Side-chain substitutions in a minibinder against a CZB domain-containing protein

The starting design was a 75-residue minibinder that laid its first two helices against a largely helical face of its target, a CZB domain-containing protein from Reichenbachiella sp. The target sequence may represent just one domain of that protein.

Target sequence: MSDIQIAFNINKAIVSHSTWKVRLKKSIQTQTSEFDIAYIKSTQSCEFGQWLSSAKASLESDEAYDLVLELHQSLHEETARITALALAGNSTEAQAAIEPGSAYAKISSKLTITLMAWKKRAQLLEEPLQ

Starting design: LAELRLRIYSVAADLPPDQFERVHNVVLAAIERFAERVERDPGRRREHARRFVAELEALLREVIRLRREYRRRNA

Here is the predicted structure of the unmutated complex.
């Protein structure tokens, strides 16, 4: 798999996961969810998760791949947990769970910096052709 | 717009992880403010987008400054 394909999917993941944060905040405010909990929890519900699965044979030799899989799964699990709090009416607890310093914020940050490092390594290890 | 965000992360990735986390939280807060402004006042989306860009440009300048300070202290 080319470094262009890797960089494209990483960039798309960073952008799309911020959209999920906006949706999560709205779910907390309204005590509703656009998607059910099982859908949110599944990494196969988003394009990045589908890409990670489809590209396993190409990517699994890279040490960043396993860490990205773990962090991405954790982000989906925490998002689902927080959405469940919101649906149960625990809005104060759900809001606190997305604030700076929360597990959600730390997982999101670590995934993002890991993706940036992976993209950089893929570009630096590219053969110096075109 | 997505490119500006990615530039901020590219520079911030050279900082210690705790500083990257702070930058990431500021980026997310800016996105959330933009989304809220558009929801409340969709007819001025272009104006809201210009404000969002200005916020990210200011952040990029600050992150570049932080990276320069970090490199100087650790040179």
């Amino acid at each position: 798999m080319s470094d262009i394909q890797i960089a494209f999917n990483i960039n798309k993941a960073i952008v799309s996961h911020s959209t999920w944060k906006v949706r999560l905040k709205k779910s907390i405010q309204t005590q509703t969810s656009e998607f059910d909990i099982a859908y949110i929890k599944s990494t196969q519900s988003c394009e990045f998760g589908q890409w990670l699965s489809s590209a396993k044979a190409s990517l699994e030799s890279d040490e960043a791949y396993d860490l990205v899989l773990e962090l991405h799964q954790s982000l989906h699990e925490e998002t689902a947990r927080i959405t469940a709090l919101a649906l149960a009416g625990n809005s104060t607890e759900a809001q606190a769970a997305i604030e700076p310093g929360s597990a959600y914020a730390k997982i999101s940050s670590k995934l993002t910096i890991t993706l940036m490092a992976w993209k950089k390594r893929a570009q630096l290890l590219e053969e110096p052709l075109q | 717009l997505a490119e500006l965000r990615l530039r901020i992360y590219s520079v911030a990735a050279d900082l210690p992880p705790d500083q990257f986390e702070r930058v990431h939280n500021v980026v997310l807060a800016a996105i959330e403010r933009f989304a809220e402004r558009v929801e409340r006042d969709p007819g001025r989306r272009r104006e809201h987008a210009r404000r969002f860009v200005a916020e990210l440009e200011a952040l990029l300048r600050e992150v570049i400054r932080l990276r320069r300070e970090y490199r100087r202290r650790n040179a």

From the binder's first helix, L6 and Y9 rested on a patch formed by target N11, I14, T112 and M116, while R5 hydrogen-bonded to target S18 and D14 paired with target K120. From the second helix, F20, E21, H24 and N25 covered target P100 and the stretch from S108 to I113. Farther along, binder L28 and A35 met target S18 and V22, and the glutamates E32, E36 and E39 faced target lysines K21, K25 and K26.

All structures and changes in binding described here were computed, and none was measured. Each mutant carried one substitution and was compared with the incumbent, the best design up to that point.

The first mutant, E32W, replaced a second-helix glutamate that lay against target K21 and K25 and formed salt bridges with them. It was predicted to weaken binding. The tryptophan reached target I98 and Y104, stayed against K25 and hydrogen-bonded to the backbone of K21, but the salt bridges were gone. Other contacts shifted too, and binder E39 lost its pairing with target K26. The added aromatic surface apparently could not repay the loss of charge pairing.

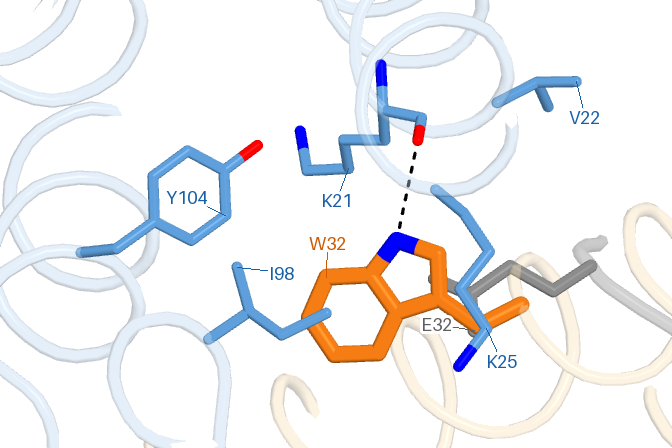
E32W beside target K21, V22, K25, I98 and Y104, with the old side chain in gray, the new one in orange and target residues in blue. In every panel, a dashed line is a polar contact in that particular model; the text counts only contacts that most of the models share.

E21K reversed the charge of a second-helix residue that rested against target S109. Predicted affinity decreased sharply, and the model could not place the mutant on the target with confidence. Target K106 lay close to this position, so repulsion between the lysines was a plausible cause.

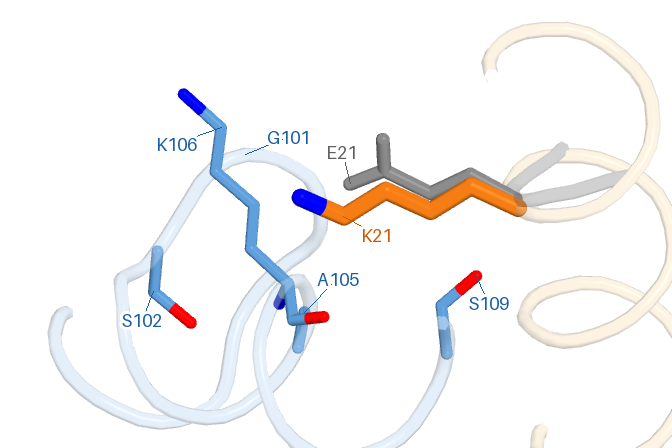
E21K, overlaid on the incumbent's pose, with target G101, S102, A105, K106 and S109.

In the first helix, L6V shortened a leucine that touched target N11 and I14. The result was a large predicted loss. Valine kept the contact with N11 but no longer reached I14. It is still hydrophobic, but it branches close to the backbone and suits a helix less well, so the position probably needed leucine's reach and shape as well as its nonpolar character.

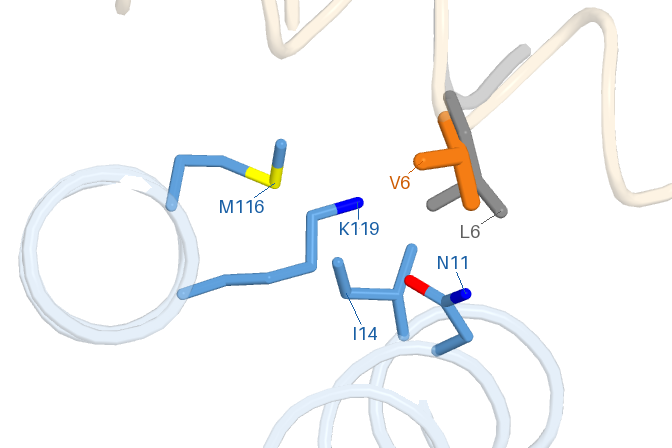
L6V with target N11, I14, M116 and K119.

E36Q removed the charge from a second-helix glutamate that formed a salt bridge with target K25. This mutant was less likely to bind, by the model. The glutamine only grazed target K25 and Q29. Since the two side chains are nearly the same size, the loss suggested that negative charge was useful near this lysine.

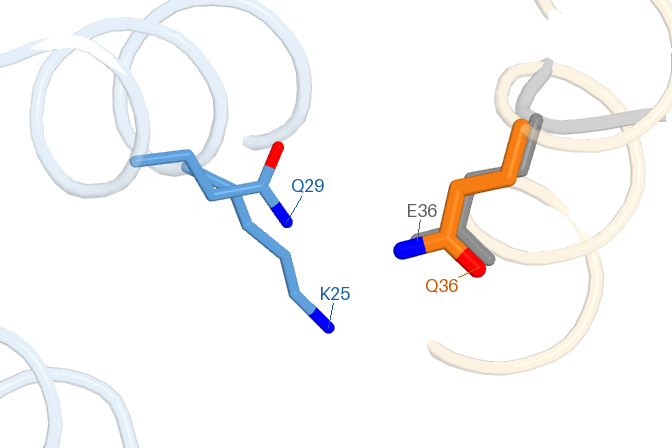
E36Q with target K25 and Q29.

L6D put an aspartate in place of the leucine lying against target N11 and I14. It was predicted to be severely damaging, and no reliable arrangement of the complex emerged. Like valine, aspartate is shorter than leucine, and it would also bring a carboxylate, which prefers water, up to the nonpolar I14. Both results were consistent with a need for hydrophobic cover at that spot.

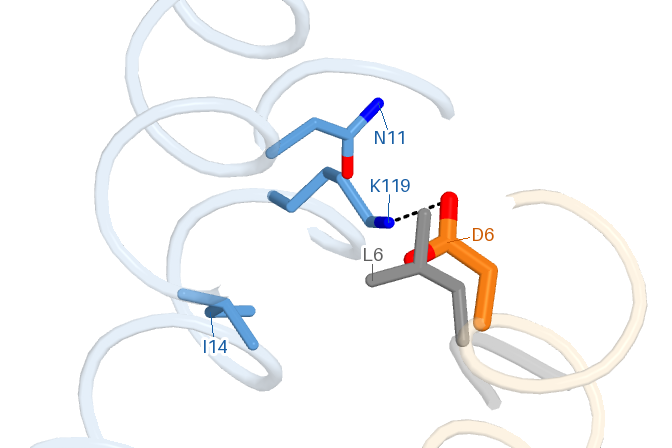
L6D with target N11, I14 and K119.

N25D gave a negative charge to the second-helix asparagine that sat against P100, in a target loop. The substitution was predicted to be tolerated, with no clear gain, and the incumbent stayed. Aspartate kept the proline contact, while binder H24 moved its hydrogen bond from target S108 to T112. The similar shapes of asparagine and aspartate probably mattered more here than their difference in charge.

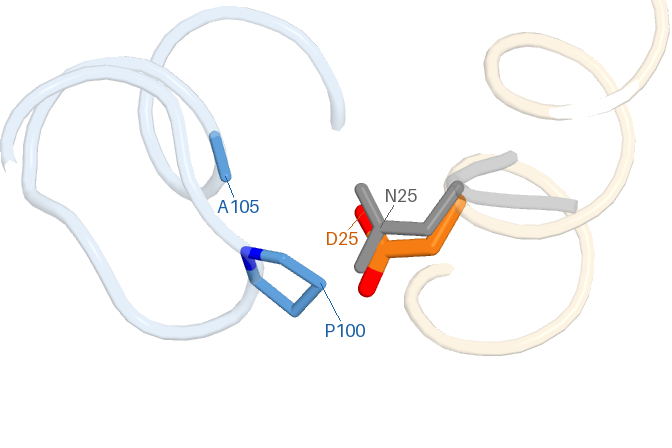
N25D with target P100 and A105.

With E36N, the glutamate paired with target K25 became a shorter, neutral amide. Predicted affinity decreased. The asparagine made no lasting contact with the target, and a new contact between binder A2 and target V15 did not make up the difference. As with glutamine, the missing negative charge was the likely reason.

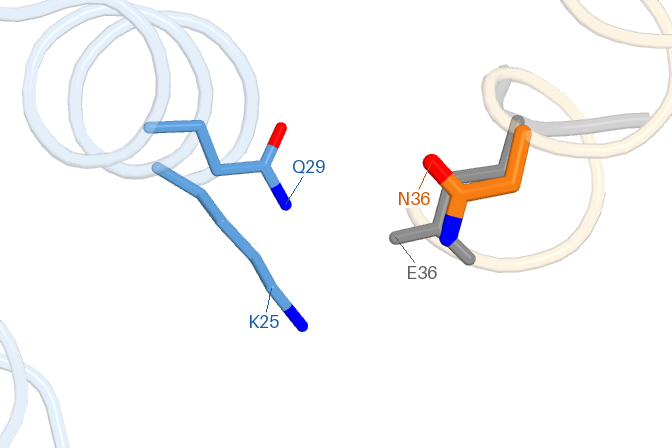
E36N with target K25 and Q29.

F20Y added a hydroxyl to the second-helix phenylalanine that lay over target T112 and I113. It was predicted to weaken binding greatly, and the position of the binder became uncertain. With no dependable structure, the cause could only be guessed: the ring may have fitted too closely to leave room for a hydroxyl, or the hydroxyl may have lacked a hydrogen-bonding partner.

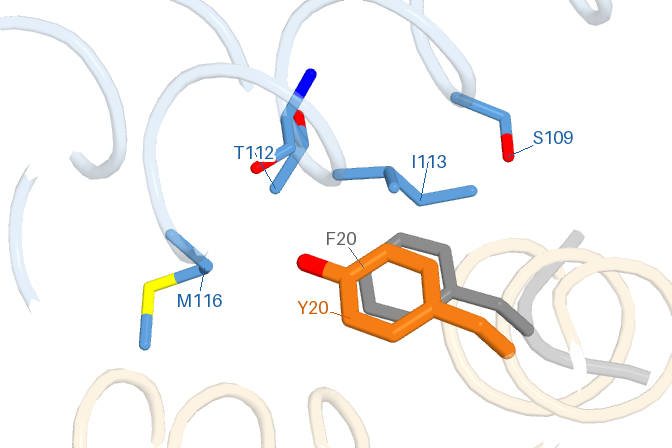
F20Y with target S109, T112, I113 and M116.

E21Q neutralized the glutamate next to target S109 while preserving its length. This gave a predicted loss, though a smaller one than E21K. The glutamine touched target S109 and K106, so a shortage of contacts did not seem to be the trouble. Negative ranked above neutral, and neutral above positive, as would be expected if the position sensed the charge of K106.

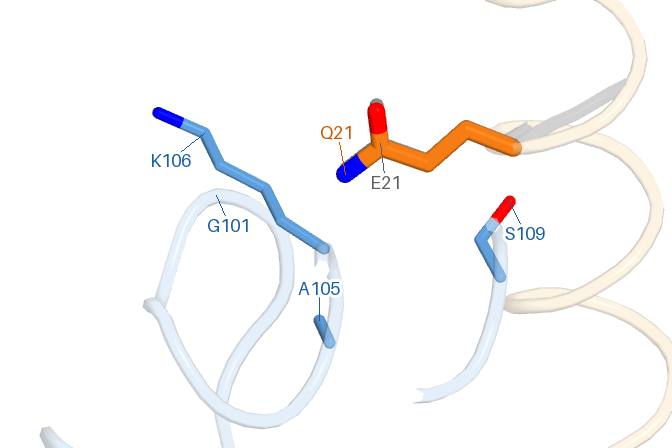
E21Q with target G101, A105, K106 and S109.

Y9F took the hydroxyl off the first-helix tyrosine that contacted target I14, T112 and M116. It was predicted to strengthen binding, and the mutant became the incumbent. Phenylalanine kept the same neighbors, and this mostly nonpolar patch may simply have preferred a ring without a polar tip. Elsewhere, binder E21 formed a salt bridge with target K106, and binder H24 moved its hydrogen bond from target S108 to T112. That same switch had brought no clear gain in N25D, so it was unlikely to be the whole explanation.

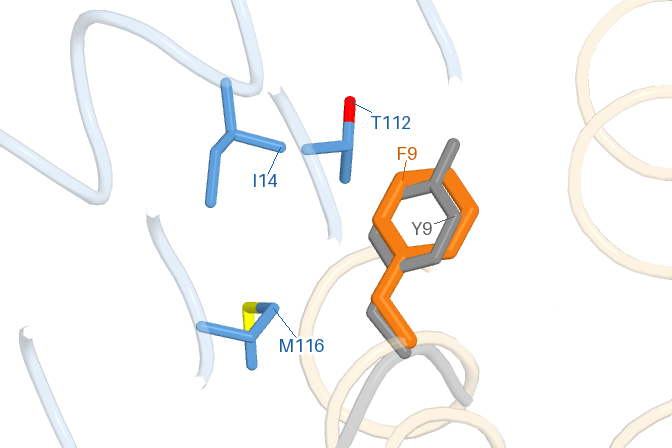
Y9F with target I14, T112 and M116.

On the Y9F background, R5M replaced a first-helix arginine that hydrogen-bonded to target S18 and to the backbone of V15. Predicted affinity increased, and the design carrying both substitutions became the incumbent. Methionine gave up the hydrogen bonds and settled against V15 and S18. Hydrogen bonds at an interface must compete with water, so nonpolar contact may have been worth more here. Removing a positive charge may also have helped against this lysine-rich face.

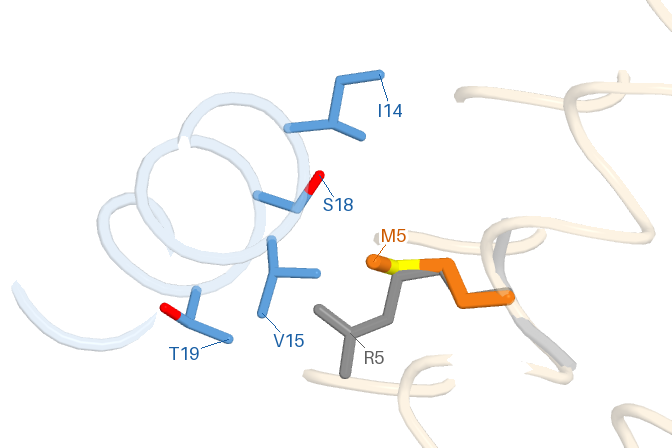
R5M with target I14, V15, S18 and T19.

S10D altered a first-helix serine that only brushed target M116. Predicted binding was essentially unchanged, and the substitution was not kept. Aspartate made fuller contact with M116, but a carboxylate has little to offer a methionine, which could explain why the closer approach earned nothing.

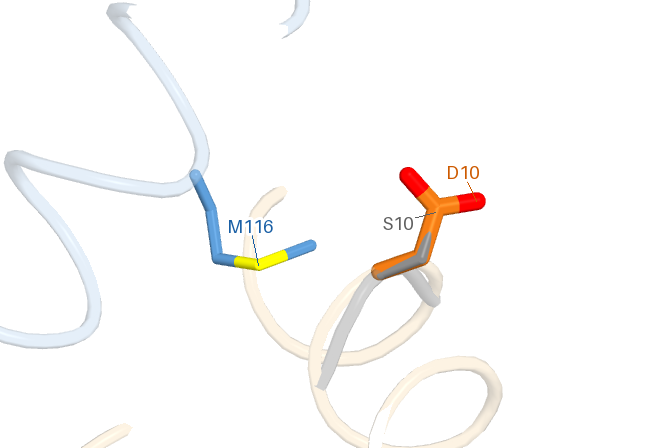
S10D with target M116.

E36D shortened the glutamate at binder position 36, which in the current incumbent no longer held a steady contact with the target. It was predicted to be tolerated, and the incumbent remained. Aspartate made no persistent contact either. Unlike glutamine and asparagine it retained the negative charge, so a loose attraction to the nearby target lysines may have been enough. The amides had been tried on the starting design, however, which made the comparison imperfect.

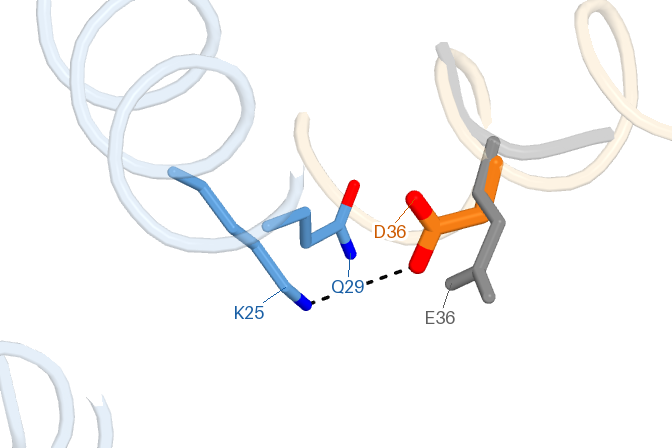
E36D with target K25 and Q29.

F20L exchanged the aromatic ring over target T112 and I113 for a smaller aliphatic side chain. By the model, this mutant was far less likely to bind, and it could not be docked with any certainty. Hydrophobicity alone was evidently insufficient. Together with F20Y, the result suggested a site closely matched to the size and flat, nonpolar shape of phenylalanine.

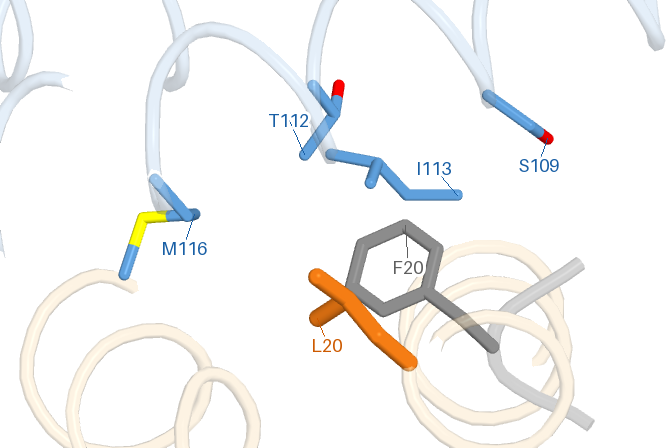
F20L with target S109, T112, I113 and M116.

I31Q placed a polar side chain where a second-helix isoleucine had made only glancing contact with target S18 and V22. There was no clear predicted gain or loss, and the incumbent stood. Glutamine lay against both residues and hydrogen-bonded to S18, while binder F20 gained a contact with target S109. The new interactions may only have offset the cost of drawing a polar group out of water.

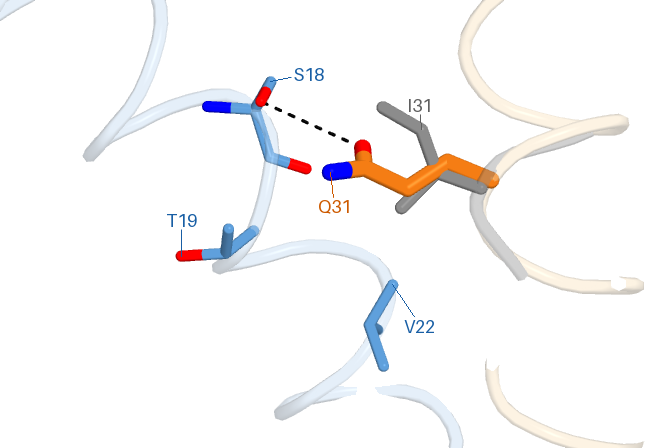
I31Q with target S18, T19 and V22.

I31E put a glutamate in place of the same isoleucine at the edge of target S18 and V22. Predicted affinity stayed about level, and the substitution was not carried forward. Glutamate made the same contacts as glutamine, including the hydrogen bond to S18. Binder A2 gained a contact with target V15, while binder M5 and A35 lost theirs with target V15 and V22. The position appeared to accept nonpolar, polar and acidic side chains about equally.

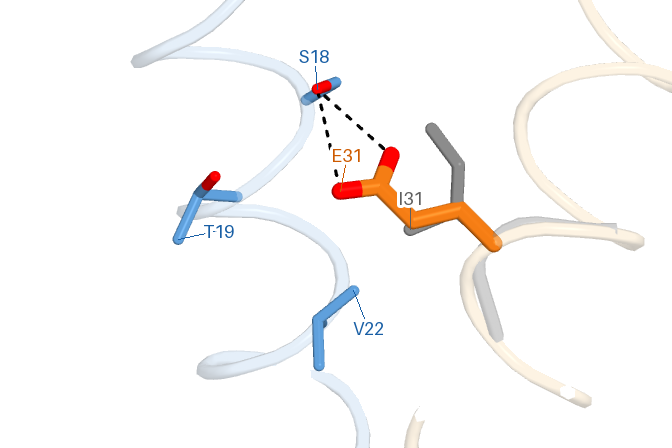
I31E with target S18, T19 and V22.

The best design overall was the starting sequence with Y9F and R5M. It was predicted to bind more strongly than the starting design, and its interface was modelled with confidence.

Final design: LAELMLRIFSVAADLPPDQFERVHNVVLAAIERFAERVERDPGRRREHARRFVAELEALLREVIRLRREYRRRNA

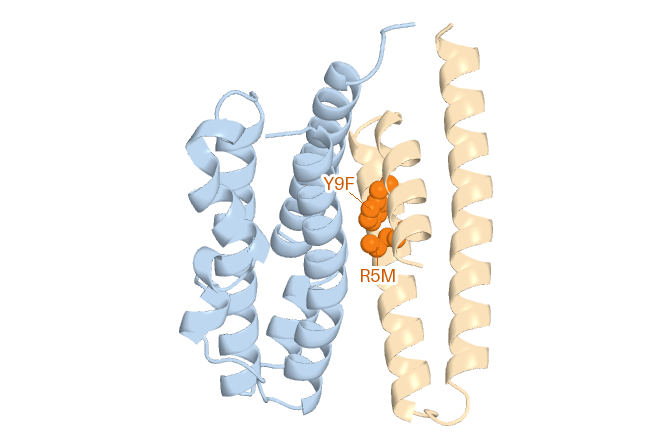
The whole final complex, with the target in pale blue, the binder in pale orange and the side chains changed by R5M and Y9F as orange spheres.

The predictions favored a binder with well-fitted nonpolar side chains over target I14, V15, T112, I113 and M116. That meant leucine at binder position 6, phenylalanine at 9 and 20, and methionine rather than arginine at 5. Positions 6 and 20 were especially demanding, with large predicted losses for valine or aspartate at 6 and for tyrosine or leucine at 20.

Around that patch, the predictions favored acidic side chains facing the target's lysines: glutamate at binder position 21 for K106, glutamate at 32 for K21 and K25, and either acid at 36. The changes to avoid there were neutral amides at 21 or 36, tryptophan at 32 and, above all, lysine at 21. Binder D14, H24, L28, A35 and E39 also contacted the target but were never varied, so their preferences remained unknown. Positions 10, 25 and 31 tolerated the substitutions tried, but added contact or charge there brought no predicted advantage.